# Refining a minibinder against an Lcl C-terminal domain-containing protein

Our target is an Lcl C-terminal domain-containing protein from Pseudomonadota.

Target sequence: MWSKDDSKKGMNWQEALAYAEQKNKENYLGYSGWRLPDAKELQSIVDYNRSPQATHSAAIDPIFNISTIADEGGKTNYPFFWTSTTHKNVKRVSWAVYISFGEGLGYFAPPHTSQDKELMDVHGAGSQRSDPKTGSAGDYPQGNGPQGDVVRVNNYVRLVRDMN

Starting binder: MIYIAISKDEATSQTVNKDGIPFEIDYDDPSVNLPSDAAEEYSIKIEKDEEEDTLYVYAIPKDEQ

Modelled complex:
């Protein structure tokens, strides 16, 4: 069972886990057993035929409510959403997987160009990448990795619970 | 040209919408599937970087070849 609303605010990964616990204490929507989805679960609600470019929307069925954000270029976009999944690389265990329901932005210059890196949709809507579990996006002013992935750290949450 | 990078973190197959086109990408094969109308317009080039667990997909307009 999925929450119809998202968290309506960004938070780091540790705060996201605490958010789920707080929703359990509140008996949110009349239920307990709320948790962060894992990456496979969250991927299962991505609508791959939707995107800012294709449908002027997030990559999700419109039955879900989803927040908008102002992205790193000052344009309307959609949040990254945390999963409970830690990055599988053992040197990156302080990073967790997210899914983008908007563009998959990075500071990137296509191969064989002489241009400076520019903010662009490198990964596409529905893409699965990772952010630091804690810390600050300000530590990554030009993104992270070979594609300059934008780093937000303060990502949104859509809760899931097991059905009995 | 359309450029896409994906990782295999949680899945060997991922779909993303890039520039209005749904790309179904399999990391292990590797392979890329796209709708037939887009497949008529683009040639696909694939590069795998096993050190970064990343697949790079280039969709190149056929009229630029």
């Amino acid at each position: 069972m999925w929450s119809k609303d998202d968290s309506k605010k960004g938070m780091n990964w540790q705060e996201a886990l605490a958010y789920a616990e707080q929703k359990n204490k509140e008996n949110y929507l009349g239920y307990s057993g709320w948790r962060l989805p894992d990456a496979k679960e969250l991927q299962s609600i991505v609508d791959y035929n939707r995107s800012p470019q294709a449908t002027h929307s997030a990559a999700i069925d419109p039955i879900f409510n989803i927040s908008t954000i102002a992205d790193e270029g000052g344009k309307t976009n959609y949040p990254f959403f945390w999963t409970s999944t830690t990055h599988k690389n053992v040197k990156r265990v302080s990073w967790a997987v997210y899914i983008s329901f908007g563009e998959g932005l990075g500071y990137f210059a296509p191969p064989h160009t002489s241009q400076d890196k520019e903010l662009m949709d490198v990964h596409g809507a529905g893409s699965q990448r990772s952010d630091p579990k804690t810390g600050s996006a300000g530590d990554y002013p030009q993104g992270n990795g070979p594609q300059g992935d934008v780093v937000r750290v303060n990502n949104y949450v859509r809760l899931v619970r097991d059905m009995n | 040209m359309i450029y896409i990078a994906i990782s295999k973190d949680e899945a060997t197959s991922q779909t993303v919408n890039k520039d209005g086109i749904p790309f179904e990408i399999d990391y292990d094969d590797p392979s890329v599937n796209l709708p037939s109308d887009a497949a008529e317009e683009y040639s696909i080039k694939i590069e795998k970087d096993e050190e970064e667990d990343t697949l790079y997909v280039y969709a190149i307009p056929k009229d630029e070849q």

Every structure and binding outcome here is a computed prediction, not a measurement.

## 1. K18→E

Predicted affinity for K18→E drops sharply. K18, on the binder's second strand, hydrogen-bonds to the backbone of target D121 and rests against D121, V122 and G124. With glutamate, no reliable complex emerges, perhaps partly because D121 repels it. The starting design remains our template, the best so far.

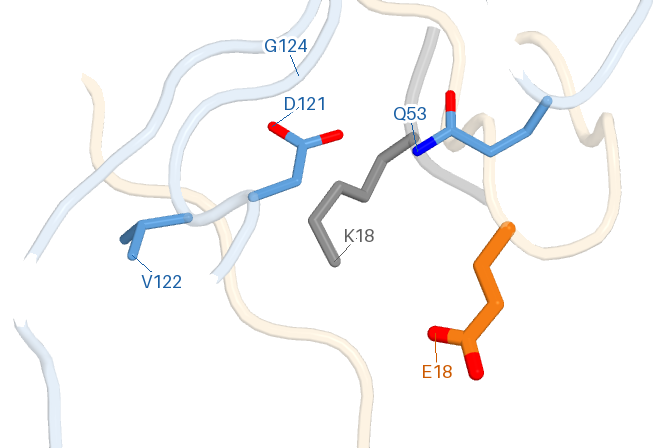
K18→E overlaid on the template's pose, with the old side chain gray, the new one orange, and target Q53, D121, V122 and G124 blue. Dashes in these pictures mark polar contacts in a single prediction; the text goes by what most predictions agree on, which may be fewer bonds.

## 2. Y58→H

Y58→H yields a binder predicted to grip less firmly than the template. The tyrosine, on strand 6, only grazes target P111, yet the histidine candidate cannot be placed with confidence. So faint a contact hardly explains the loss.

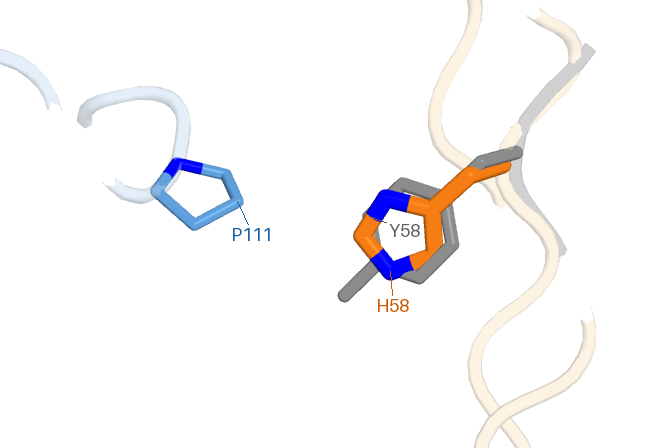
Y58→H beside target P111.

## 3. N17→Q

With N17→Q, the binder is expected to bind more loosely. On strand 2, both residues hydrogen-bond to target S51 and pair backbones with A125. The longer glutamine, however, loses the bond to target Y48's backbone, which seems to outweigh a new contact between binder Y56 and target F108.

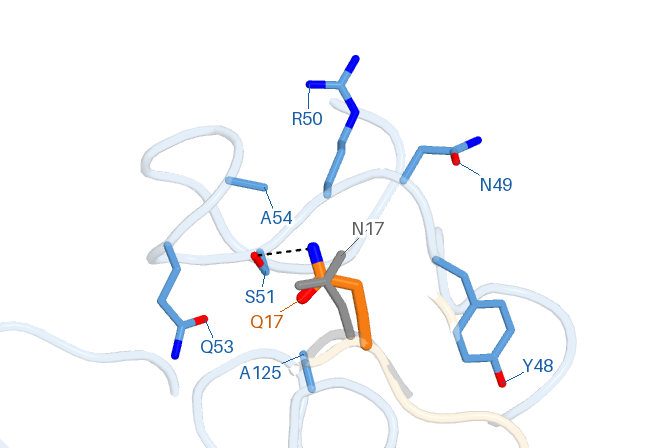
N17→Q among target Y48, S51 and A125.

## 4. D9→P

Honestly, D9→P looks like a step backward in the prediction. This loop aspartate leans on target H87. Proline merely brushes Q128, and binder E10 stops packing against that residue. Proline's restricted backbone may reshape the loop.

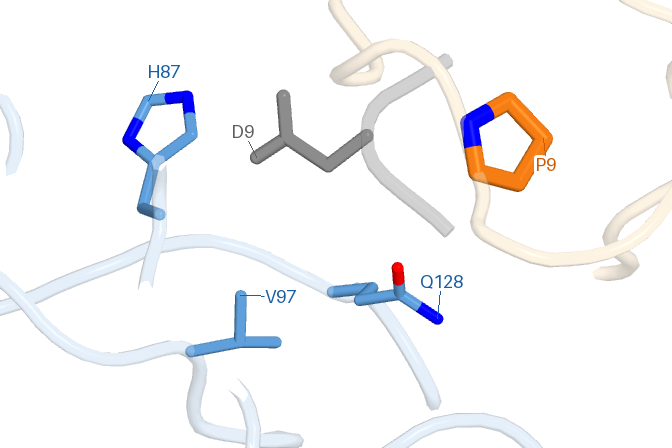
D9→P with target H87, V97 and Q128.

## 5. N17→Y

Computed affinity for N17→Y falls steeply. Asparagine bonds to target Y48, S51 and A125, whereas tyrosine leaves us without a dependable pose. Taken with glutamine, this suggests a site sized for a short amide.

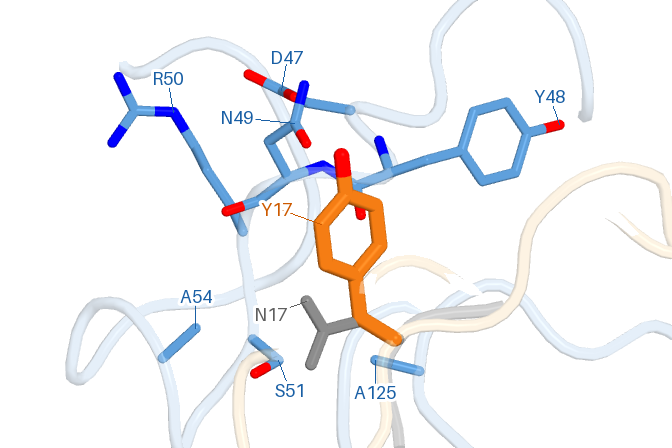
N17→Y overlaid on the template's pose, near target Y48, S51 and A125.

## 6. G20→M

G20→M gives a far weaker predicted grip. The loop glycine just reaches target Q53 and A54, and with methionine the docking becomes uncertain. The loop may need glycine's flexibility or its small size.

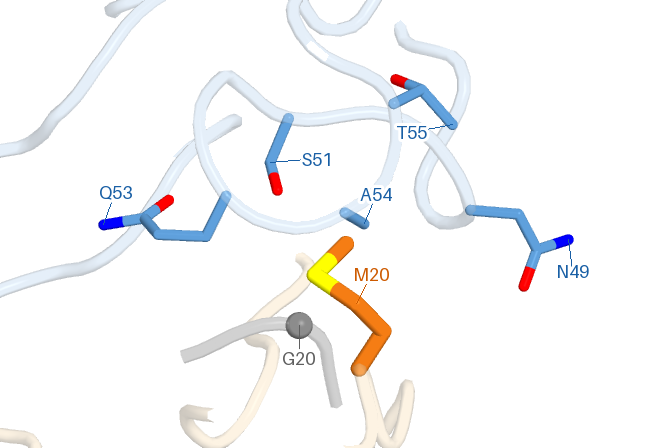
G20→M overlaid on the template's pose, near target Q53 and A54.

## 7. Y3→I

Once we make Y3→I, the binder is predicted to bind much more tightly. On strand 1, tyrosine lies against target F108, P111 and V122; isoleucine keeps F108 and trades the others for P110. Meanwhile, binder Y56 settles against F108, and binder T54 hydrogen-bonds to target Q147. A smaller hydrophobic side chain may let its neighbors fit this nonpolar patch better. This candidate becomes the template.

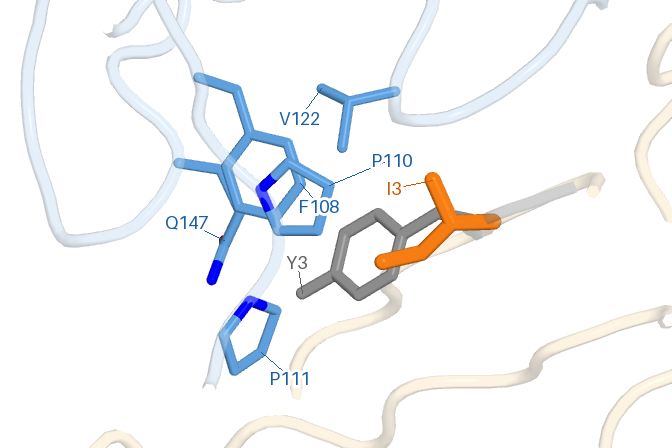
Y3→I against target F108, P110, P111 and V122.

## 8. T15→I

T15→I looks like a big step backward in modeled binding. Threonine, on strand 2, sits against target Y48, but the isoleucine candidate finds no convincing placement. Both branch near the backbone, so the added bulk or missing hydroxyl may be responsible.

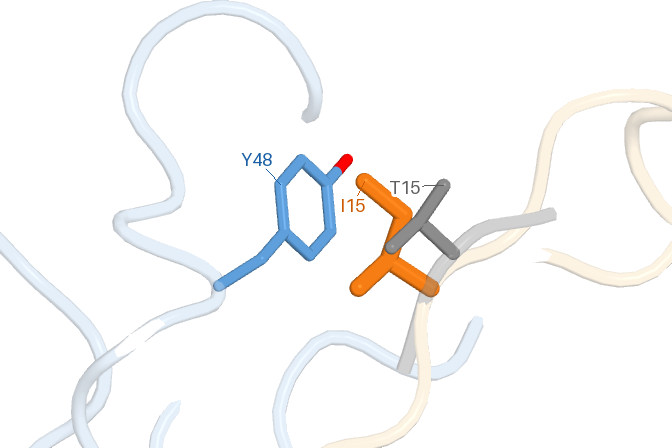
T15→I overlaid on the template's pose, beside target Y48.

## 9. V16→I

Predicted affinity for V16→I plunges. Next along strand 2, valine nestles against target G124 and S127. Add a single carbon, and we lose any trustworthy pose. Packing against glycine means packing against backbone, which probably leaves little spare room.

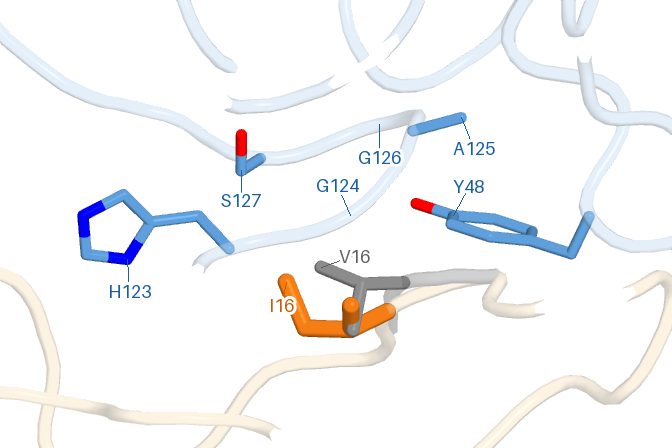
V16→I near target G124 and S127.

## 10. I6→W

I6→W produces a binder expected to hold less firmly. On strand 1, tryptophan turns a glancing touch on target R129 into real packing, and binder I4, A5 and S7 gain contacts. But binder E10 loses its packing on target R129 and a hydrogen bond to S130, while binder Y56 loses its bond to target Q147. Those losses apparently dominate.

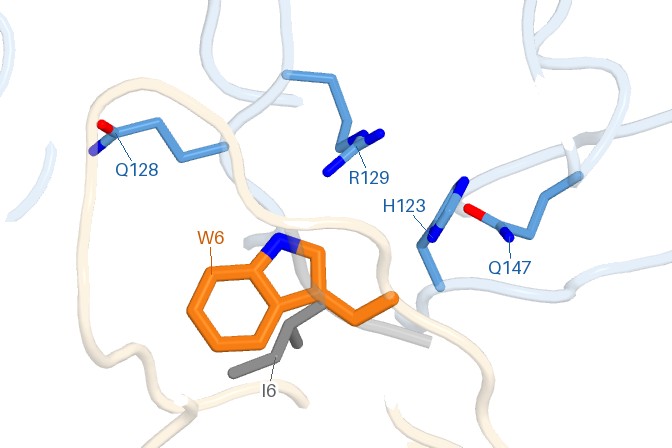
I6→W with target H123, Q128, R129 and Q147.

## 11. Y56→Q

With Y56→Q in place, modeled binding is far looser. This strand 6 tyrosine does double duty, packing against target F108 and P111 while hydrogen-bonding to Q147. Glutamine gives no credible complex, plausibly because an amide can form hydrogen bonds but cannot replace an aromatic face.

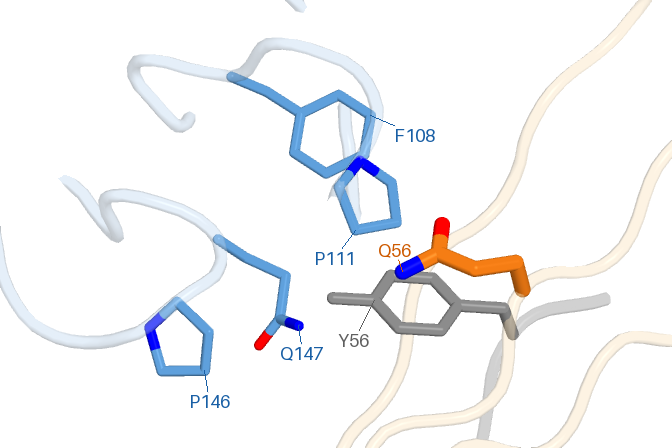
Y56→Q near target F108, P111 and Q147.

## 12. T15→W

Frankly, T15→W looks like a major predicted setback. You might hope tryptophan would stack on target Y48, where threonine rests, but the binder's position becomes unresolved. Like isoleucine, it adds bulk and removes a hydroxyl, so we cannot separate those explanations.

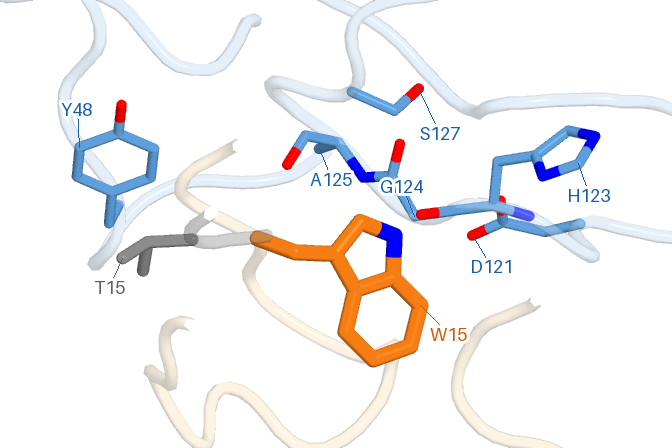
T15→W overlaid on the template's pose, near target Y48, H123 and S127.

## 13. V16→T

Computed affinity for V16→T goes far down. Threonine nearly matches valine's shape, yet the fit against target G124 and S127 gives way to an uncertain pose. Size alone seems insufficient, and burying a hydroxyl here may be costly.

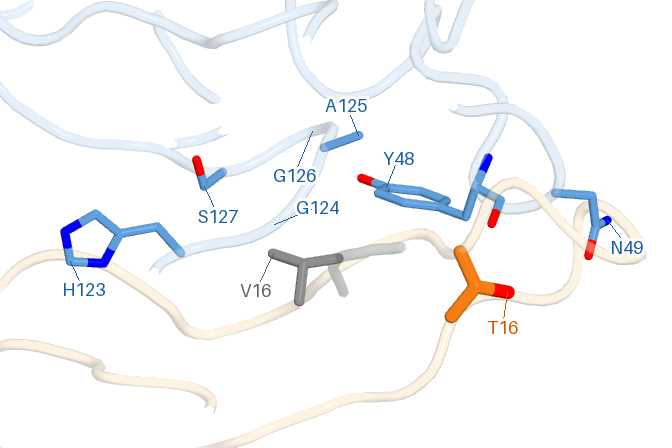
V16→T overlaid on the template's pose, near target G124 and S127.

## 14. K18→Q

K18→Q leaves the binder with a much weaker predicted hold. The template's lysine lies along target D121 and bonds to its backbone; glutamine yields no reliable arrangement. Since a neutral replacement also suffers, repulsion cannot be the whole story. Lysine's positive charge or reach probably matters.

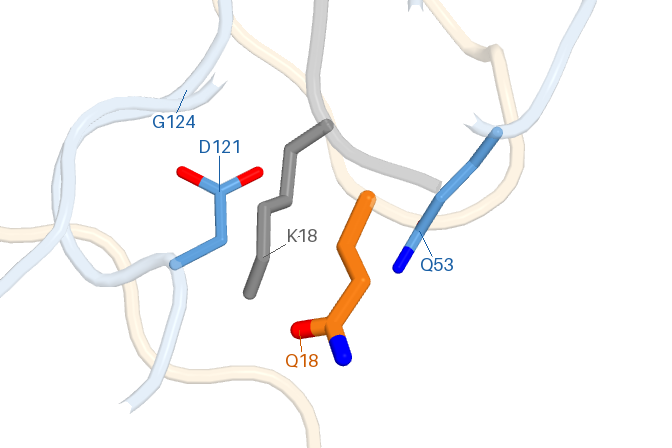
K18→Q overlaid on the template's pose, near target Q53, D121 and G124.

## 15. Y58→W

After Y58→W, the binder is expected to attach more loosely. Where tyrosine skims target P111, tryptophan presses against both P110 and P111, and binder E47 picks up target H112. These added contacts do not explain the decline.

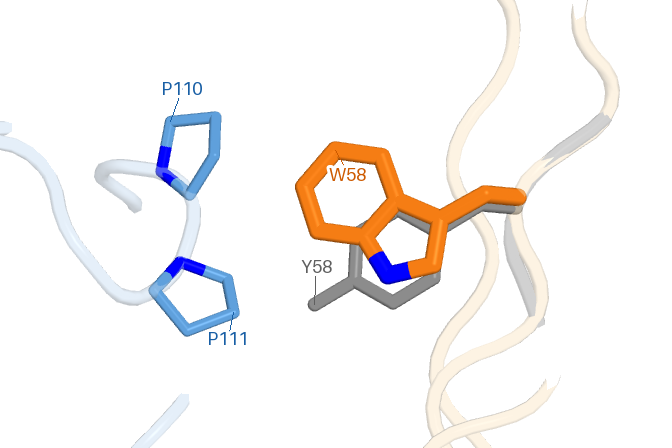
Y58→W beside target P110 and P111.

## 16. V16→L

V16→L looks like a long step backward in the prediction. Leucine is hydrophobic too, but we get no dependable counterpart to valine's packing on target G124 and S127. Together, the replacements here suggest a need for something both compact and nonpolar.

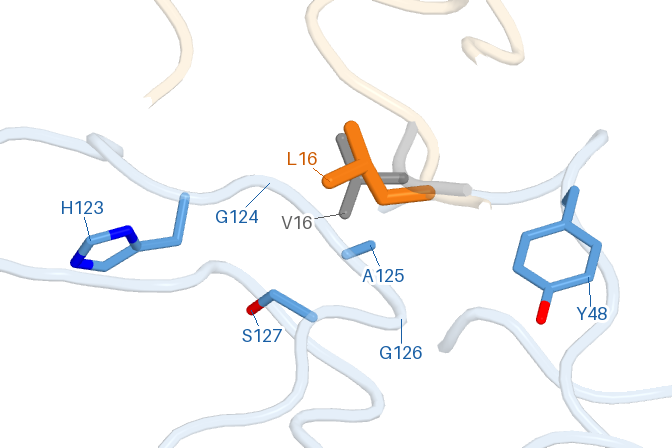
V16→L near target G124 and S127.

## 17. P22→M

Predicted affinity for P22→M goes down. On strand 3, proline and methionine both rest on target Y48. Elsewhere, binder T54 loses its hydrogen bond to target Q147, which may contribute, though the link is uncertain.

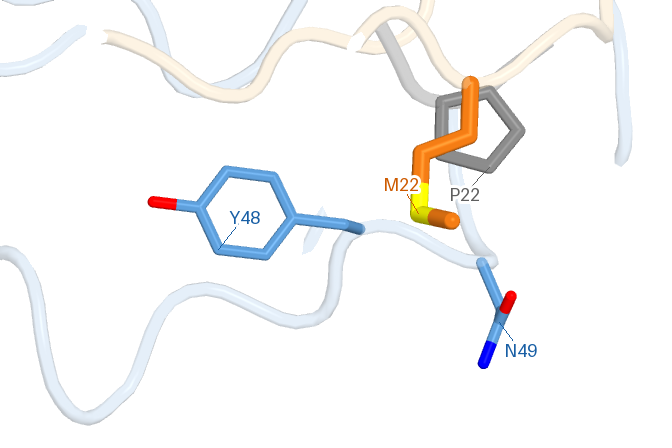
P22→M beside target Y48 and N49.

## 18. P22→K

P22→K yields a binder predicted to grip far more firmly, and it becomes the template. Lysine keeps proline's contact with target Y48. Farther away, binder I4 now meets target H123, and binder E10 adds backbone-mediated hydrogen bonds with target Q128 and S130. Methionine also removed proline, so lysine itself seems to matter, perhaps through its charge, although no salt bridge to it appears.

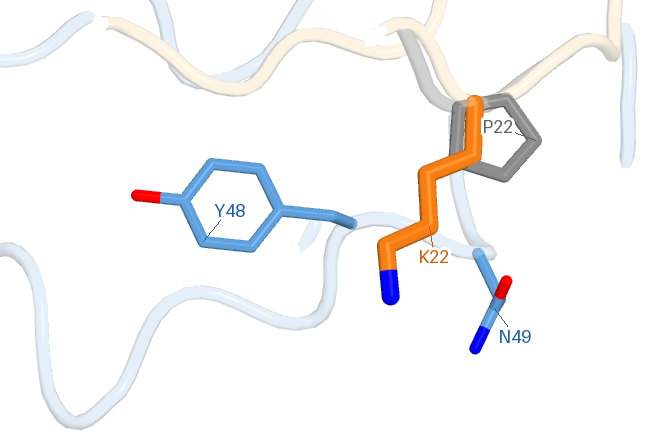
P22→K beside target Y48 and N49.

## What this target wants

Our best design carries Y3→I + P22→K and is predicted to bind far better than the start.

Final binder: MIIIAISKDEATSQTVNKDGIKFEIDYDDPSVNLPSDAAEEYSIKIEKDEEEDTLYVYAIPKDEQ

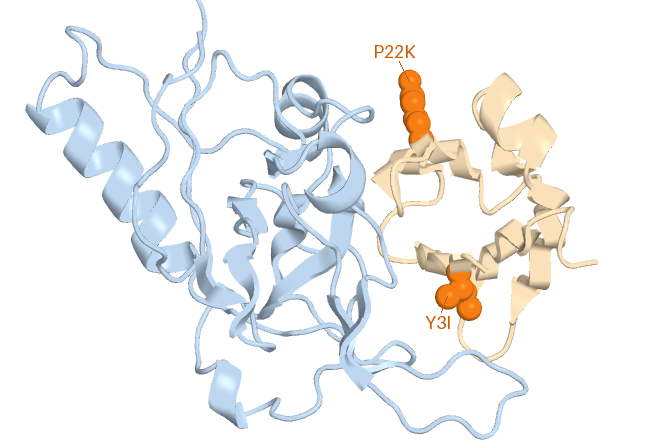
The final complex, with the target pale blue, the binder pale orange, and the side chains from Y3→I + P22→K as orange spheres.

So what should you take home? In the modeled interface, binder A5 and N17 pair backbones with target V122 and A125, anchoring strands 1 and 2. Between them, binder S7 bonds to target R129, D9 engages target H87 and N89, and E10 forms a salt bridge with target R92.

On the binder's second strand, the predictions favor a precise fit: small, polar T15, compact, nonpolar V16, the short amide of N17, and long, positive K18 beside target D121. Around target F108, they favor an aliphatic isoleucine at binder position 3 and a tyrosine at 56 that both packs and hydrogen-bonds. Against target Y48, they prefer lysine at binder position 22 to proline or methionine.

They disfavor proline at binder position 9, methionine for G20, histidine or tryptophan for Y58, and extra bulk at 6, 15, 16 or 17. On this target, a larger side chain can add contacts and still lower predicted affinity.